# Designing a minibinder for a winged helix-turn-helix regulator

The target was a winged helix-turn-helix transcriptional regulator from a Bdellovibrionales bacterium.

Target sequence: MAAVVVNKRQAKEVSEIFKSFSHPSRLLMLCRLSDGACSVQELQDACGLEQAPTSQFLARLRKEGRVVGERHGNQVLYSLTDPRMIELLKTLYRLYCDA

Starting binder: SDVAAEAERLAEEAKRERTQESLARAVDYARAHRDELGEAFSELPNRRGSTWYHIIVGGRVHIIQRDPDGRYRLLGSRRLQ

Backbone model:
């Protein structure tokens, strides 16, 4: 028997994750972050945006708790905080982009 | 649990000291107790040849990377919401 595996609280949490994917530039940033820690410049390159809008999207990800930054030398590198998000992004890539 | 508390202590020590030894101790302990830590510990290869360790204890996530040459780096630590 298939059971309902998602309650209302879980549905809200998962819905917020999908909102993070709903803008192409934000999705490109998340995909790049799933590939390895990266600087703002590397995120600009991945999403094709100028520095200011890239930094604004990154600031939103930071506020949402989805990334953390750490200084390494003369730049800050950003990493995804949720390993489940990393696995989800890898799965989406495998299903939709790798074929 | 006592495992989660020790993993937290080692992760906080690694955050403070940032030495190869302290980072390795935090990762090695978490890996050795992954069954007890469950979802609080994740070990993921990335596409750049490094391995990411997420240690989620004490209301924080600690992200430690081991590079192919065996060196560790603290990628970040932050309080979870």
């Amino acid at each position: 028997m298939a059971a309902v595996v998602v309650n209302k609280r879980q549905a809200k949490e998962v819905s917020e994750i999908f909102k993070s994917f709903s803008h192409p530039s934000r999705l490109l940033m998340l995909c790049r972050l799933s590939d390895g820690a990266c600087s703002v410049q590397e995120l600009q390159d991945a999403c094709g945006l100028e520095q200011a809008p890239t930094s604004q999207f990154l600031a939103r990800l930071r506020k949402e708790g989805r990334v953390v930054g750490e200084r390494h030398g003369n730049q800050v590198l950003y990493s995804l905080t949720d390993p489940r998000m990393i696995e989800l992004l890898k799965t989406l890539y495998r299903l939709y982009c790798d074929a | 649990s006592d495992v989660a508390a020790e993993a937290e202590r080692l992760a906080e020590e690694a955050k403070r000291e940032r030495t190869q030894e302290s980072l390795a101790r935090a990762v090695d302990y978490a890996r050795a107790h992954r069954d007890e830590l469950g979802e609080a510990f994740s070990e993921l290869p990335n596409r750049r040849g490094s391995t990411w360790y997420h240690i989620i204890v004490g209301g924080r996530v600690h992200i430690i990377q081991r590079d192919p040459d065996g060196r560790y780096r603290l990628l970040g630590s932050r309080r979870l919401q």

Every structure here was computed rather than measured, as was every verdict on whether an edit strengthened, weakened or preserved binding.

## The binder's central strands

In round 1, when H54F was applied to the starting design, our first reference, predicted binding weakened sharply. On binder strand 2, H54 had hydrogen-bonded to the backbone of target L80 and packed against target T81 and P83. Phenylalanine keeps a flat ring but cannot make that bond, which may explain why the variant had no reliable bound pose.

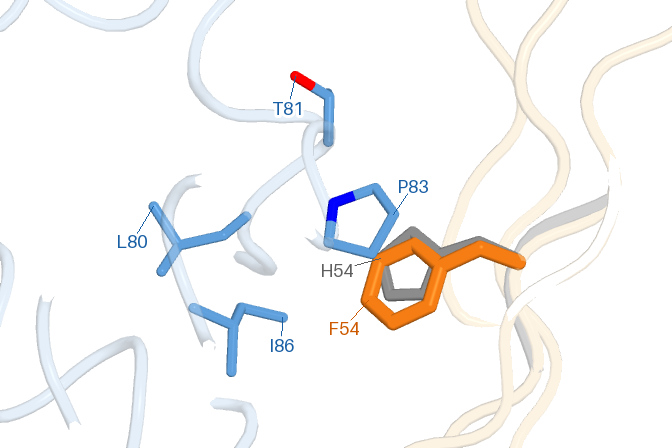
H54F overlaid on the reference pose near target L80, T81, P83 and I86, with the old side chain gray, the new one orange and target residues blue. These views use one predicted model apiece and draw its polar contacts as dashes; a bond that most other predictions lack is treated as absent in the text.

In round 2, bearing K15R/H54F/V61A, the binder was predicted to bind far less strongly, and it could not be placed with confidence. K15, in helix 1, had made no stable target contact, while V61, on strand 3, had rested on target T81. Alanine offers less packing surface, but H54F alone had already caused a comparable drop, so the other edits could not be judged.

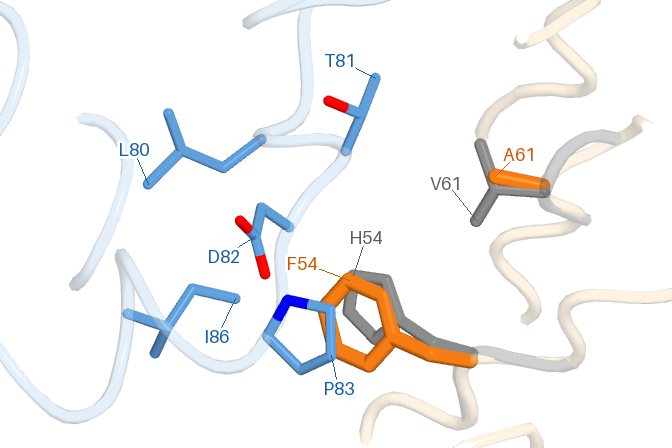
H54F and V61A overlaid on the reference pose near target L80, T81 and P83.

## The binder's charged loops

Round 3 tested R18G/R47Y/H54F, which was computed to be strongly affinity-reducing and gave no dependable pose. The binder's loop residues R18 and R47 had formed salt bridges with target E70 and D35, respectively. Neither glycine nor tyrosine can supply that positive charge, although the presence of H54F again obscured the cost.

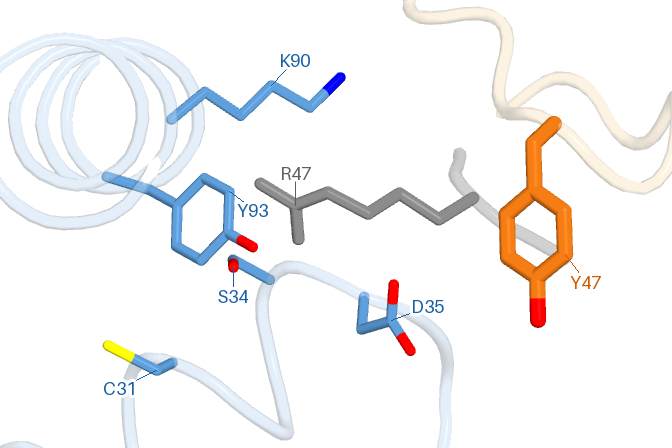
R47Y overlaid on the reference pose near target S34, D35 and K90.

Swapped into the reference in round 4, N46G/R47A/V61A severely impaired predicted binding, leaving the pose uncertain. N46, on strand 1, had only grazed target D35 and G36. The shorter side chains gave up R47's charge beside target D35 and much of V61's bulk beside target T81. Any of these edits could have contributed.

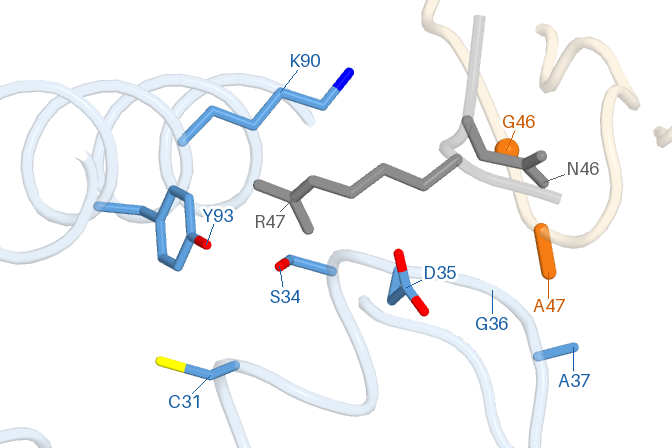
R47A and N46G overlaid on the reference pose near target D35, G36 and A37.

## The target surface around P83

In round 5, E12A/S42W/H54F favored binding in the prediction, and this variant became the reference. Position 12, in helix 1, had no stable target contact before or after. On strand 1, S42 had touched target P83, whereas W42 also reached target R84. F54 lacked the histidine's hydrogen bond but added target I86 to its packing on T81 and P83. Binder R78 lost its bond to the backbone of target V67.

Aromatic rings pack well against proline, so W42 plausibly compensated for the missing bonds. H54F had been costly alone, which showed that its companions mattered, but no variant separated S42W from E12A.

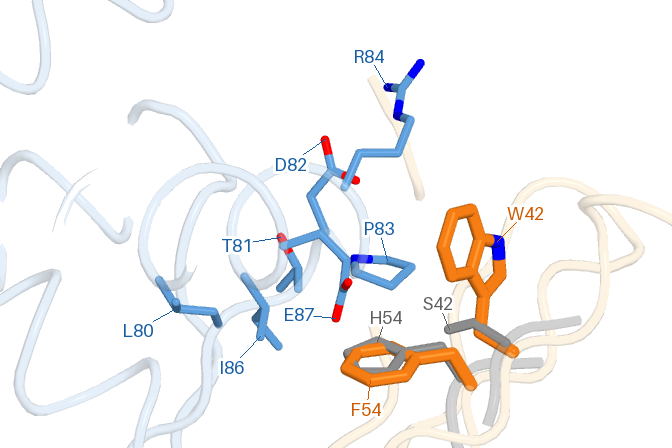
H54F and S42W near target T81, P83, R84 and I86.

In round 6, when F54I was applied, predicted binding fell steeply and no trustworthy pose emerged. Isoleucine is hydrophobic too, but its smaller, branched side chain probably could not span target T81, P83 and I86 as the ring had.

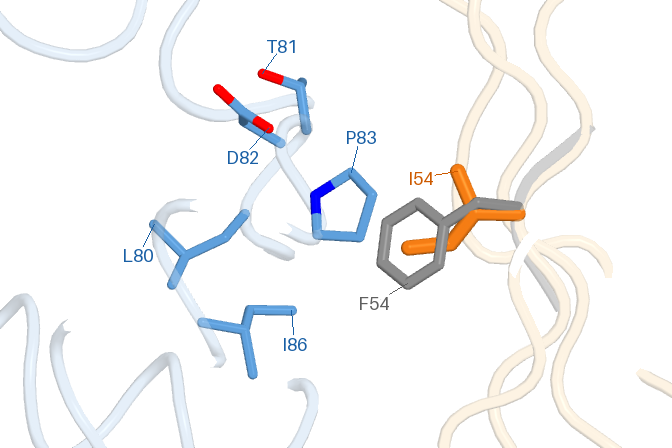
F54I overlaid on the reference pose near target T81, P83 and I86.

In round 7, bearing L44Y, the binder was expected to hold the target much less tightly. On strand 1, L44 had packed against target P83 and I86. Y44 kept I86 and both packed on and hydrogen-bonded to target K90, but it left P83. Backbone hydrogen bonds from binder P45 to target K90 and from binder R47 to target D35 also disappeared. The larger ring may have displaced this stretch of the binder, costing more than its new bond repaid.

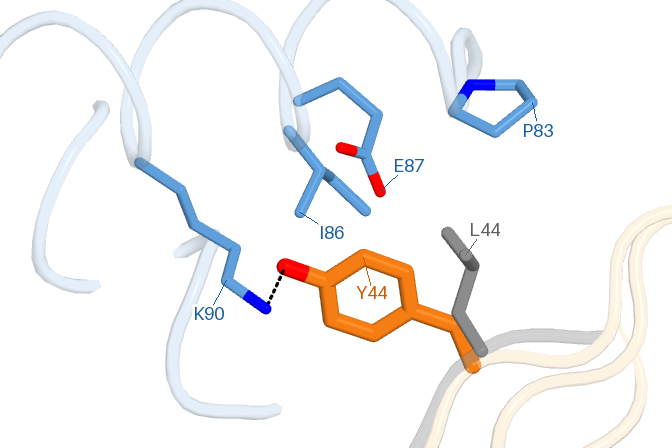
L44Y near target P83, I86 and K90.

## The binder's strands 3 and 4 and their surroundings

Round 8 tested L75Y, which was modelled as strongly affinity-reducing. On strand 4, L75 had packed on target A37, and Y75 extended this to target H72, L77 and S79. Binder W52 traded target S34 and D35 for A37 and S79, and binder N46 settled against target D35 while R47 lost its backbone bond there. The bulky ring may have shifted the fit, though the contacts did not clearly explain so large a drop.

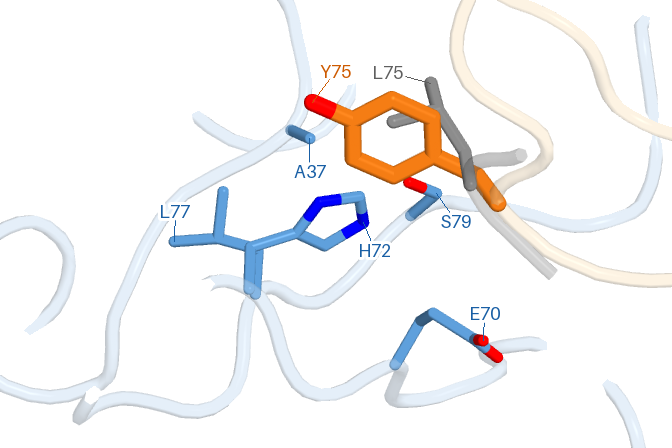
L75Y near target A37, H72, L77 and S79.

Swapped into the reference in round 9, P45K/F54K/R78D greatly impaired predicted binding and yielded no confident placement. P45's backbone had bonded to target K90, and R78, on strand 4, had bonded to the backbone of target R62 while packing on G65, V68 and T81. The edits put positive charges near target K90 and on the largely nonpolar patch under F54, and replaced a long hydrogen-bond donor with a short acid. Each was a plausible liability.

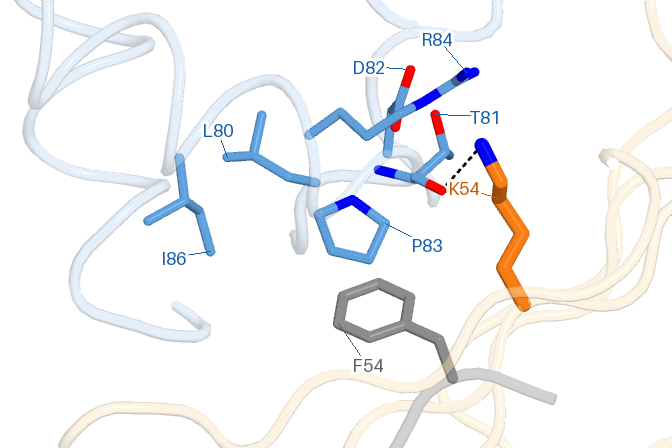
F54K near target T81, P83 and I86.

In round 10, R48E/F54V/L75V heavily disfavored binding in the prediction, and the pose was unresolved. Binder loop residue R48 had lain near the like-charged target R32 but formed a salt bridge with target D35. Glutamate might suit the former while repelling the latter. The valines also reduced the bulk facing target P83 and A37, so no single cause could be assigned.

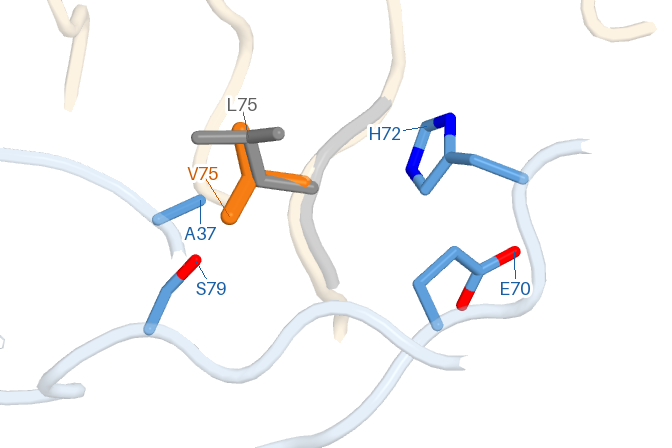
L75V overlaid on the reference pose near target A37, H72 and S79.

In round 11, when I63T was applied, modelled binding weakened greatly. On strand 3, I63 had packed on target T81, whereas the smaller, polar threonine merely brushed target L80. Binder I56 lost target P83, V61 lost target T81, and R78 lost its bond to target R62. New contacts from binder N46 to target D35 and binder L75 to target S79 did not compensate. Isoleucine's nonpolar bulk apparently helped seat the sheet.

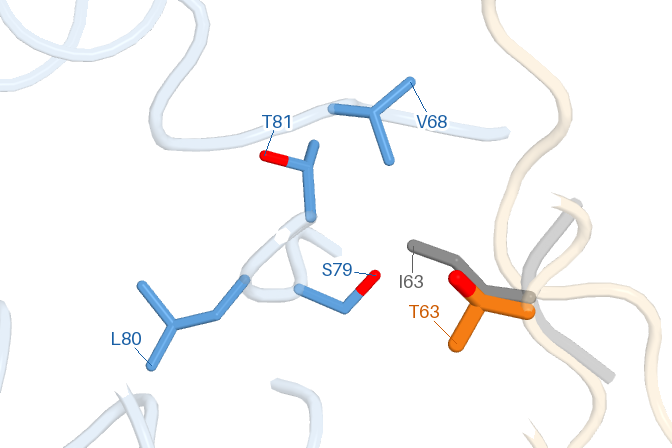
I63T near target V68, L80 and T81.

In round 12, bearing Q81T, the binder was predicted to bind far more weakly and had no reliable pose. Its last residue, Q81, had only skimmed target K63 and E64 in the reference, so the contacts did not explain the size of this effect.

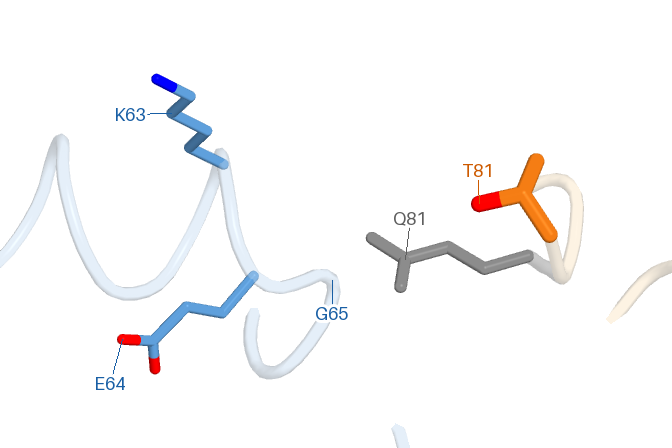
Q81T overlaid on the reference pose near target K63, E64 and G65.

Round 13 tested R78Y, which was computed to be strongly affinity-reducing, with no convincing bound arrangement. Arginine's flexible chain had lain along target G65, V68 and T81 while reaching the backbone of target R62. A rigid ring probably could not follow that path, and the short aspartate of round 9 would have lacked the reach.

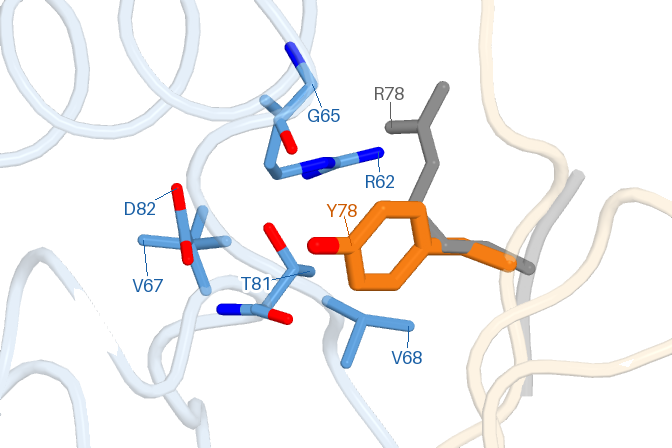
R78Y overlaid on the reference pose near target R62, G65, V68 and T81.

## The target surface from I86 to A37

Swapped into the reference in round 14, F54L badly impaired predicted binding and left the pose in doubt. Like isoleucine, leucine preserved hydrophobicity without the ring. This suggested that the site over target T81, P83 and I86 needed a flat shape, which both histidine and phenylalanine had provided.

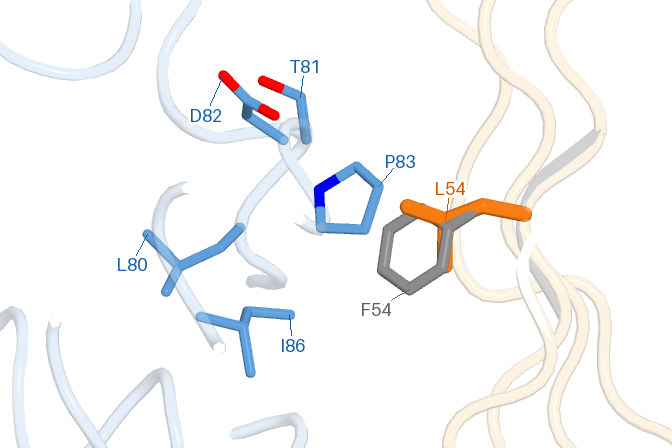
F54L overlaid on the reference pose near target T81, P83 and I86.

In round 15, W52Q favored predicted binding and was carried forward into the reference. On strand 2, W52 had packed on target S34, D35, G36 and I86, while Q52 only lightly touched G36, A37, S79 and I86. Binder N46 now packed on target D35 and hydrogen-bonded to its backbone, and R47's backbone bonded to D35 in a different way. Binder V61 lost target T81, and R78 lost its bond to target R62. Removing the bulky indole may have let the neighboring residues settle against this polar edge.

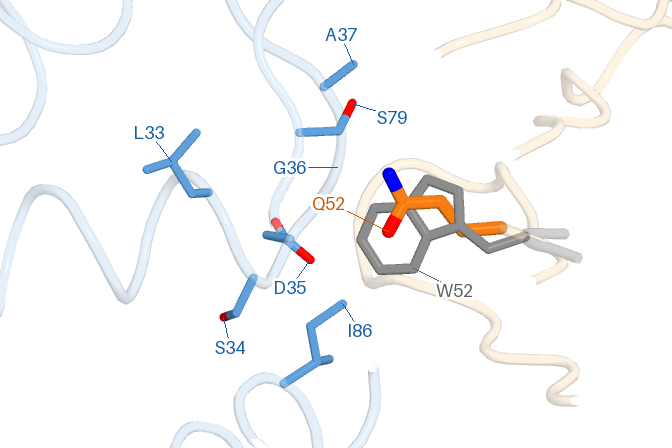
W52Q near target D35, G36, A37, S79 and I86.

In round 16, when Q65Y was applied, predicted binding weakened, and the reference was kept. On binder strand 3, Q65 had grazed target A37, and tyrosine packed against it. Binder Q52 gained packing on target G36 and a hydrogen bond to target S79, but binder I56 lost target P83. As in rounds 7 and 11, a lost P83 contact accompanied the decline, hinting that it mattered more than the additions.

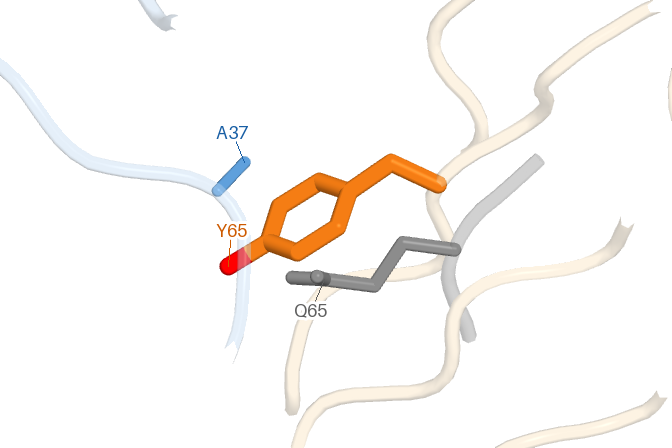
Q65Y beside target A37.

## The interface as a whole

The best design came from round 15 and carried E12A/S42W/W52Q/H54F. It was predicted to bind far better than the starting design, with a confidently modelled interface.

Final binder: SDVAAEAERLAAEAKRERTQESLARAVDYARAHRDELGEAFWELPNRRGSTQYFIIVGGRVHIIQRDPDGRYRLLGSRRLQ

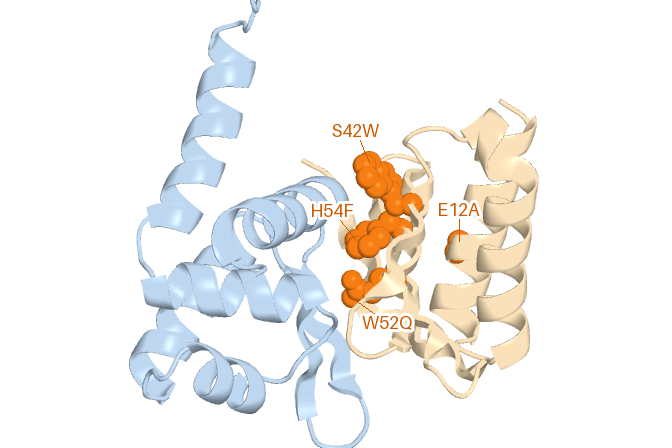
The final complex, with the target pale blue, the binder pale orange and side chains that differ from the start as orange spheres.

The predictions favored close nonpolar packing around target T81, P83 and I86. On the binder, this meant leucine at 44, isoleucine at 63, continued contact from I56, and a flat ring at 54. Phenylalanine served there only alongside tryptophan at 42 and alanine at 12.

Around that core, they favored glutamine over tryptophan at binder position 52, with N46, R47 and R48 engaging target D35. The binder also retained R18 against target E70, backbone bonds from P45 to target K90 and from L74 to target H72, leucine at 75, a long, flexible arginine at 78 and glutamine at 81.

They disfavored aliphatic replacements at binder position 54, threonine at 63 or 81, and tyrosine at 44, 65, 75 or 78. On this target, extra contacts from a larger side chain were no guarantee of better predicted binding.